The target is the regulatory protein RecX from Deferribacter.

Target sequence: MKKRSSTPEKYIFNLLAKKDYTKYELTQKLKNKFGINTEEINNILQRLEELQLIDDNRFKYRFILNKLLNGDGPYLIQQKLQQKGISVELNDIEDIAIKEGISLEKNAKNLILKKTSLINETDRLKLKKKTF

Starting minibinder sequence: EEEEEEEEEEEFIREILEEIEEAYEELEEEFLRQFGFFSGEENEELLEFIRDLRDEFLEDFEELVEQ

Modelled complex:
């Protein structure tokens, strides 16, 4: 008998030692790795929640704050969370921004200014290369 | 020969101007993809901001070309 197979729990603990995951993400990984049924997966996830090793609400808040600090817009944040199995309303993202002192309008203007600066510099360089 | 070089330069400049327009259109789309949740009036103000920056750059760029 080979001893190289991990149990689902040991596999999940190793993942969680590196970063946070959502319930949806862990469900997909367990299905892909072990082929176990949904009821068995849910039992594992419930135990992990009881141990406070996973918490989708904590993940959602931390994810939103991190992306807002990086200047991402609320639609992009919503789309990224949906891909991770978390639904969020745009108003909830706006509320977190207000609570944390982050201006969504300022983030939008910073994106615009950063992108226009890159466009303008790129095209000036093209002109300089042709004329020299 | 001189006329041919002038035509090639004019086509090159025209291509850059088209690339500028396309890049700014792509920026408007990216803005809406990330931030389009604002009210319609706020969205239009920020889109106008992008277009004003484009128009300002195009004026500066054309002055550089004519030097």
């Amino acid at each position: 008998m080979k001893k190289r197979s991990s149990t689902p729990e040991k596999y999940i603990f190793n993942l969680l030692a590196k970063k946070d995951y959502t319930k949806y993400e862990l469900t997909q990984k367990l299905k892909n790795k072990f082929g176990i049924n949904t009821e068995e997966i849910n039992n594992i996830l419930q135990r992990l929640e009881e141990l406070q090793l996973i918490d989708d609400n904590r993940f959602k808040y931390r994810f939103i704050l991190n992306k807002l600090l990086n200047g991402d817009g609320p639609y992009l944040i919503q789309q990224k969370l949906q891909q991770k199995g978390i639904s969020v309303e745009l108003n909830d993202i706006e509320d977190i921004a207000i609570k944390e002192g982050i201006s969504l309008e300022k983030n939008a203007k910073n994106l615009i200014l950063k992108k226009t600066s890159l466009i303008n510099e790129t095209d000036r360089l093209k002109l300089k290369k042709k004329t020299f | 020969e001189e006329e041919e070089e002038e035509e090639e330069e004019e086509e090159f400049i025209r291509e850059i101007l088209e690339e500028i327009e396309e890049a700014y259109e792509e920026l408007e789309e990216e803005f809406l993809r990330q931030f389009g949740f604002f009210s319609g009036e706020e969205n239009e103000e920020l889109l106008e901001f992008i277009r004003d920056l484009r128009d300002e750059f195009l004026e500066d760029f054309e002055e550089l070309v004519e030097q």

All structures and binding changes described here come from computational prediction, not from laboratory measurement.

Round 1 makes two edits, Glu19Phe and Phe49His, to the starting design, which serves as the template (the best design so far). The binder's Glu19, in helix 1, forms a salt bridge with target Lys126 but lies near the like-charged Asp123, while its Phe49, in helix 2, rests on target Ile112 and Leu113. The pair is predicted to leave binding about the same. Phe19 lies against Asp123 and Lys126, His49 only grazes Ile112, and binder Leu27 loses contact with Ile112. Gains and losses may offset each other.

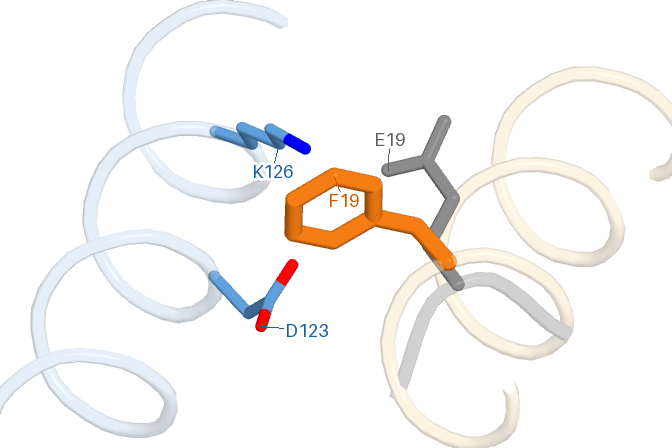
Glu19Phe beside target Asp123 and Lys126, with the old side chain in gray, the new one in orange and target residues in blue. Throughout, dashed lines are the polar contacts of just the one model drawn; the discussion ignores those that don't recur across predictions.

Round 2 introduces Phe37Val in the binder's loop, where the phenyl ring contacts target Pro74, Tyr75, Leu90, Glu94 and Leu104. Predicted binding is essentially unchanged. Valine keeps only Tyr75 and Leu90, which suggests that this site need not be filled completely.

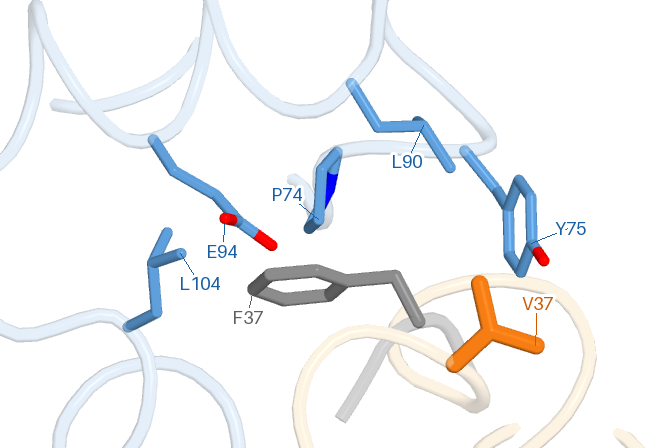
Phe37Val with target Pro74, Tyr75, Leu90, Glu94 and Leu104.

In round 3, Phe61Met replaces a helix 2 ring that sits against target Leu127. The edit has little effect on modelled binding. Methionine retains Leu127 and reaches target Arg124, while binder Ile16 loses target Asp123. A flexible nonpolar chain appears to be an adequate substitute for the ring.

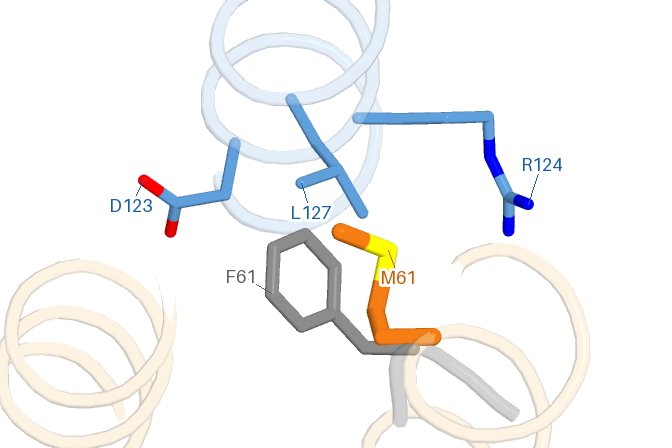
Phe61Met with target Asp123, Arg124 and Leu127.

Round 4 combines Phe49Tyr, at the contact with target Ile112 and Leu113, and Phe61Leu, at the contact with target Leu127. Binding is predicted to stay level. Both new residues keep those partners, Tyr49 adds target Lys109, and binder Ile16 gains Leu127. These conservative edits probably preserve the packing that matters.

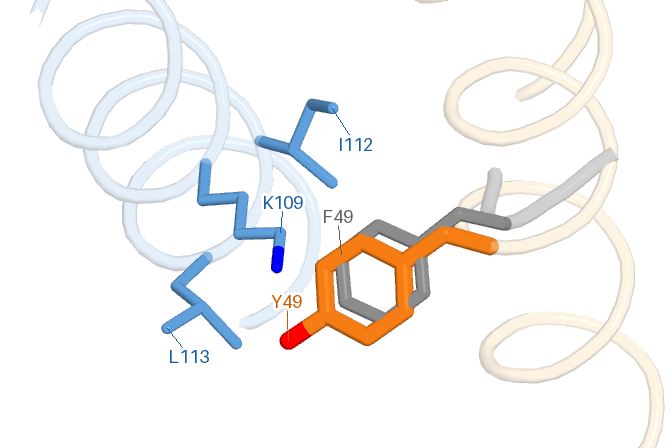
Phe49Tyr with target Lys109, Ile112 and Leu113.

Round 5 tests Glu19Asn, removing the charge that pairs with target Lys126 and lies close to Asp123. No appreciable change in binding is predicted. Asparagine only brushes Lys126, and binder Glu9 picks up target Lys130. Losing an attraction and a repulsion together may leave the balance where it was.

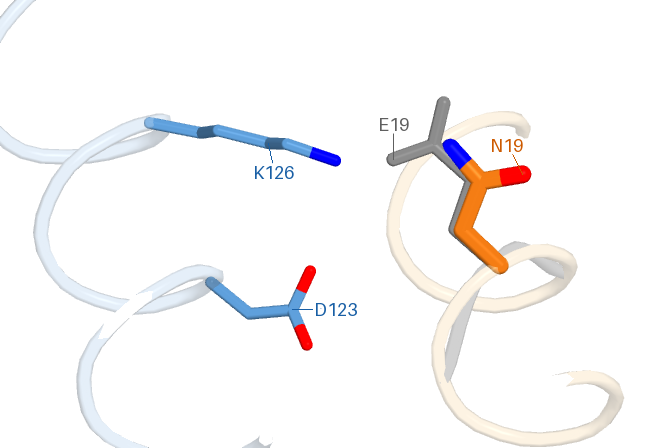
Glu19Asn with target Asp123 and Lys126.

In round 6, Val65Tyr enlarges a residue near the end of helix 2 that leans on target Leu127. The computed effect on binding is negligible. Despite its size, tyrosine makes only glancing contact with Leu127, so this peripheral position seems to contribute little.

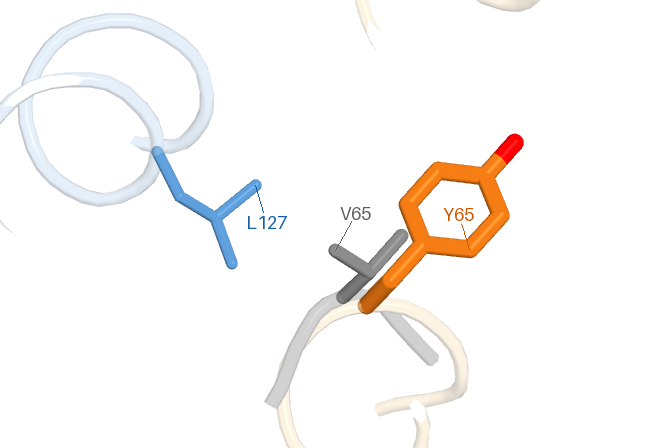
Val65Tyr with target Leu127.

Round 7 applies Phe57Ser to a helix 2 ring that covers target Asn120, Asp123 and Arg124. Predicted binding holds steady. Serine forms a hydrogen bond to Asn120, while binder Tyr24 loses its own bond to that residue and binder Ile16 loses target Lys126. The new bond may compensate in part, but the contacts do not fully explain the tolerance.

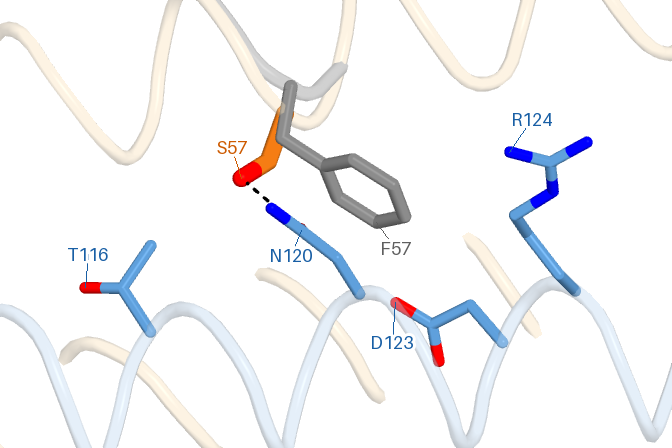
Phe57Ser with target Thr116, Asn120, Asp123 and Arg124.

Round 8 makes the edit Ile13Thr in helix 1, where isoleucine scarcely reaches target Leu127. Binding is expected to remain much the same. Threonine has no persistent contact with the target, and there was probably little to lose.

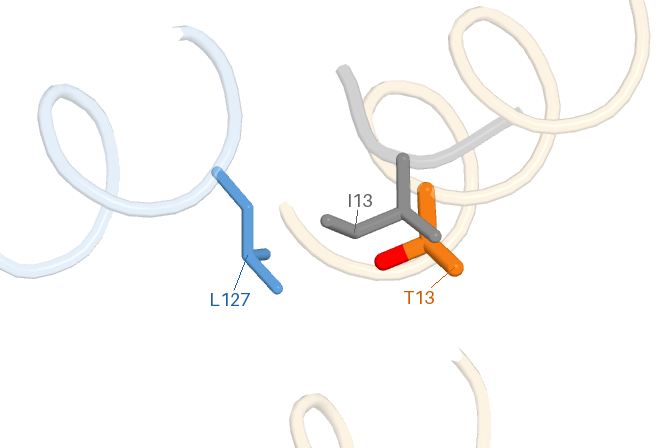
Ile13Thr with target Leu127.

In round 9, Ala23Trp replaces a small helix 1 residue that lies against target Ile119. This edit is predicted to weaken binding sharply. Tryptophan still contacts Ile119 but gains no new partner, and binder Ile16 loses target Lys126. A likely explanation is that the helices approach too closely here to accommodate an indole ring without disturbing nearby packing.

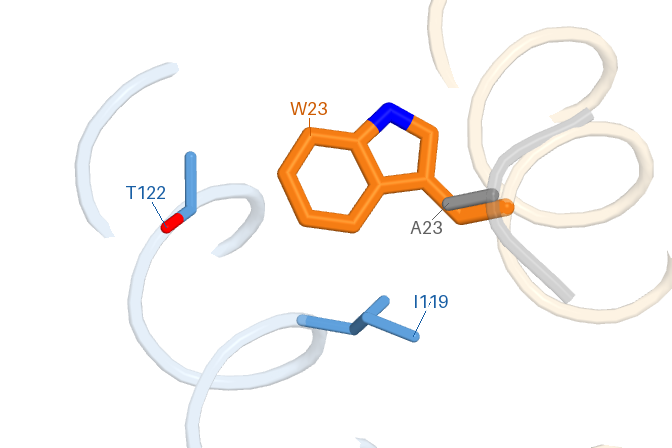
Ala23Trp with target Ile119 and Thr122.

Round 10 examines Phe61Leu alone, again replacing the ring that meets target Leu127. Modelled binding is comparable to that of the template, which is still the starting design. Leucine keeps Leu127 and binder Ile16 gains it, as in round 4. Together with the methionine result, this suggests that position 61 does not require an aromatic side chain.

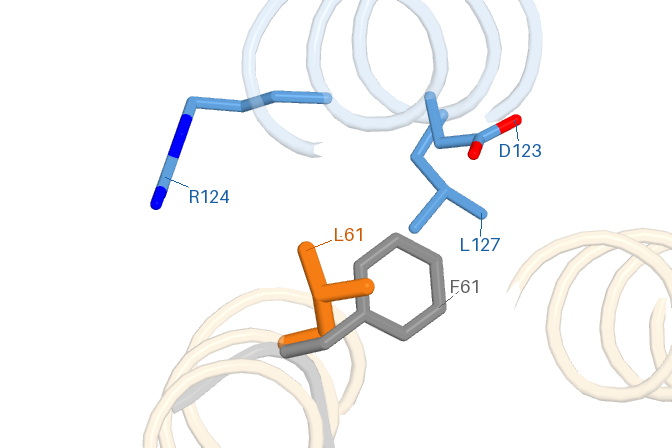
Phe61Leu with target Asp123, Arg124 and Leu127.

Round 11 introduces Leu46Phe in helix 2, where leucine touches target Lys109 and Ile112. The edit is predicted to strengthen binding, and this design becomes the template. Phenylalanine keeps both partners and extends to target Glu105 and Ala108. The broader ring probably buries more of this helix face, including the nonpolar stretches of the glutamate and lysine side chains.

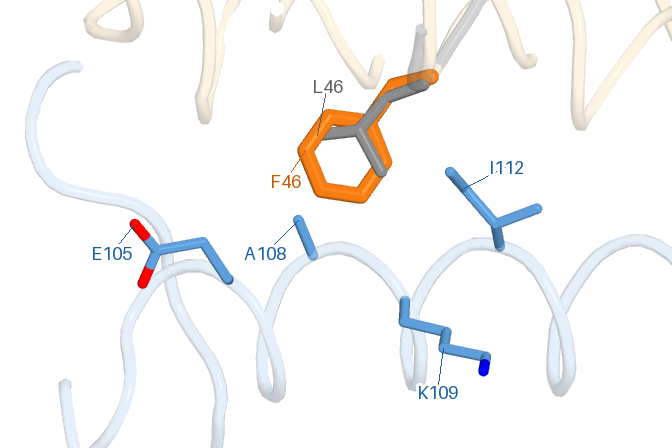
Leu46Phe with target Glu105, Ala108, Lys109 and Ile112.

Round 12 pairs the loop edits Phe37Trp and Phe38Ile. In the new template, Phe37 contacts target Pro74, Tyr75, Glu94 and Leu104, and Phe38 contacts target Leu104, Glu105 and Ala108. Predicted binding hardly moves, and neither edit is retained. Trp37 keeps only Leu104, and Ile38 makes no lasting contact with the target. The contacts do not explain why these losses cost so little.

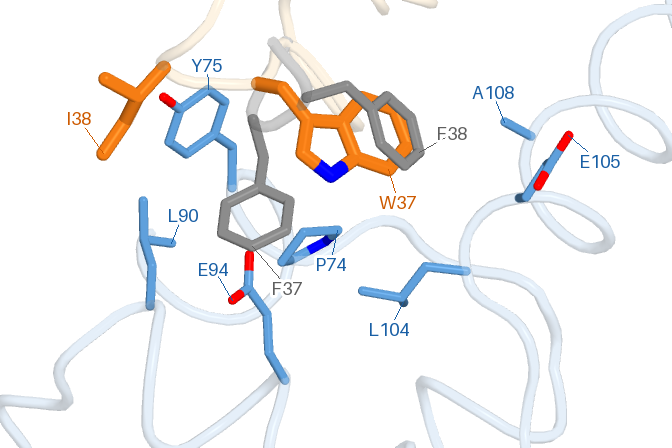
Phe37Trp and Phe38Ile with target Pro74, Tyr75, Leu90, Glu94, Leu104, Glu105 and Ala108.

Round 13 combines Phe37His, at the same loop site, with Leu64Glu, which replaces a helix 2 leucine resting on target Arg124. Together they are predicted to strengthen binding, and both join Phe46 in the template. His37 keeps target Pro74, Tyr75 and Leu104 and exchanges Glu94 for Leu90, while Glu64 only skims target Arg124 and Leu127. A smaller polar ring may suit the partly polar loop site, and glutamate may be drawn to the positive Arg124, although no salt bridge appears. Neither edit is tested alone, so neither can be given the credit.

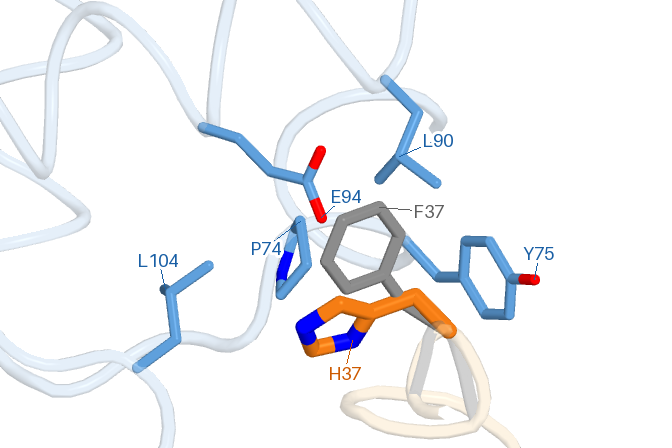
Phe37His with target Pro74, Tyr75, Leu90, Glu94 and Leu104.

Round 14 tests Glu19Tyr with Phe35Met. Glu19 pairs with target Lys126, and Phe35, at the end of helix 1, sits among target Asp72, Gly73, Pro74, Asn107, Ala108 and Leu111. The combination is predicted to weaken binding greatly. Tyr19 trades the salt bridge for packing against target Thr122 and Asp123, and Met35 loses Asp72 and Pro74. Other helix 1 contacts rearrange, and binder Gln34 loses its hydrogen bond to the Gly73 backbone. Because position 19 tolerated earlier edits, loss of the Phe35 ring is the likelier cause, though it is not isolated.

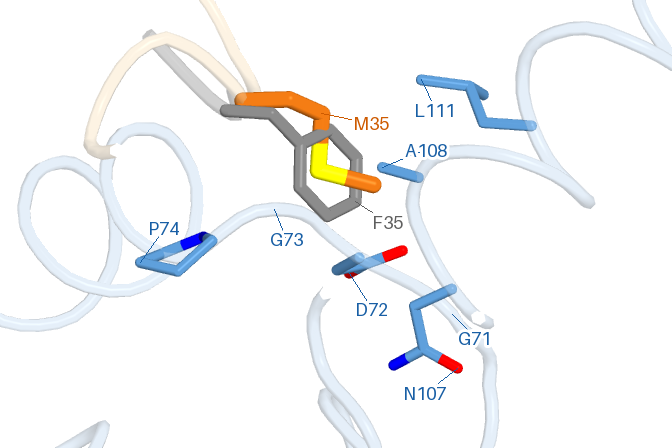
Phe35Met with target Gly71, Asp72, Gly73, Pro74, Asn107, Ala108 and Leu111.

In round 15, Glu19Tyr again replaces the partner of target Lys126, this time alongside Gln34Lys. Gln34, in helix 1, hydrogen bonds to the backbone of target Gly73, shares a main-chain hydrogen bond with Tyr75 and touches Leu76. These edits are predicted to weaken binding. Lys34 keeps the Tyr75 and Leu76 interactions but not the Gly73 bond, binder Phe35 loses target Pro74, and Tyr19 lies against Lys126. Lysine may be a poor match for the hydrogen-bonding geometry of the amide. However, this round and the previous one share both the lost Gly73 bond and Tyr19, so either could contribute.

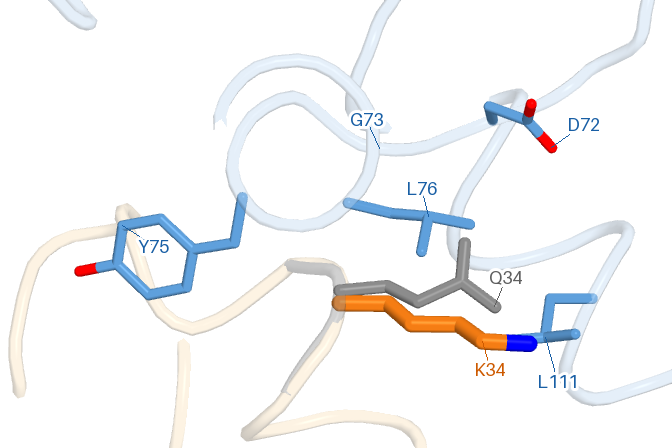
Gln34Lys with target Asp72, Gly73, Tyr75, Leu76 and Leu111.

Round 16 introduces Ile16Tyr and His37Trp. Ile16, in helix 1, contacts target Asp123 and Lys126, and His37 contacts target Pro74, Tyr75, Leu90 and Leu104. The pair is predicted to weaken binding, so the template stands. Trp37 keeps the histidine's partners and adds target Glu94, while Tyr16 exchanges Lys126 for target Leu127. Binder Phe12 also gains Leu127, whereas binder Val65 loses it and binder Phe57 loses Asp123. Tyrosine may crowd helix 2 away from the target, or tryptophan may suit the loop site less well than histidine.

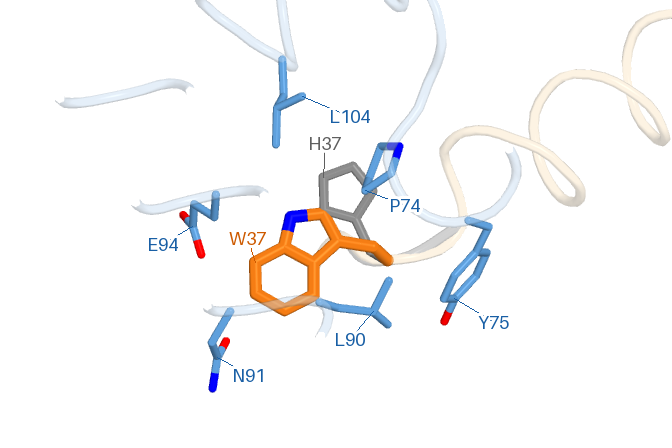
His37Trp with target Pro74, Tyr75, Leu90, Asn91, Glu94 and Leu104.

The best design overall comes from round 13. It carries Phe37His, Leu46Phe and Leu64Glu, has a confidently modelled interface and is predicted to bind more strongly than the starting design.

Final sequence: EEEEEEEEEEEFIREILEEIEEAYEELEEEFLRQFGHFSGEENEEFLEFIRDLRDEFLEDFEEEVEQ

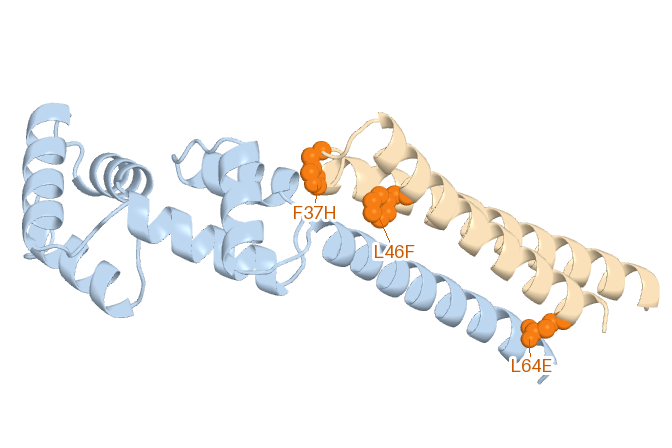
The final complex, with the target in pale blue, the binder in pale orange and the side chains that differ from the start as orange spheres.

For this target, the predictions favor a binder that lays nonpolar side chains along the RecX surface from Leu104 to Ile119. The clearest single gain comes from phenylalanine at binder position 46, spanning target Glu105, Ala108, Lys109 and Ile112. Position 23, opposite target Ile119, appears to need a small residue. Binder Gln34 and Phe35 seem to anchor the region around target Gly73 through hydrogen bonds and aromatic packing, although that evidence comes from paired edits. His37 and Glu64 are likewise favored as a pair.

Binder positions 13, 49, 57, 61 and 65 tolerate the replacements tried, and position 19 can give up its salt bridge. The predictions argue against bulk at position 23, against tyrosine at 16 combined with tryptophan at 37, and against replacing Gln34 or Phe35, at least alongside Tyr19. Additional contacts alone do not guarantee stronger predicted binding, so a larger side chain is most promising where it covers more of the target without displacing its neighbors.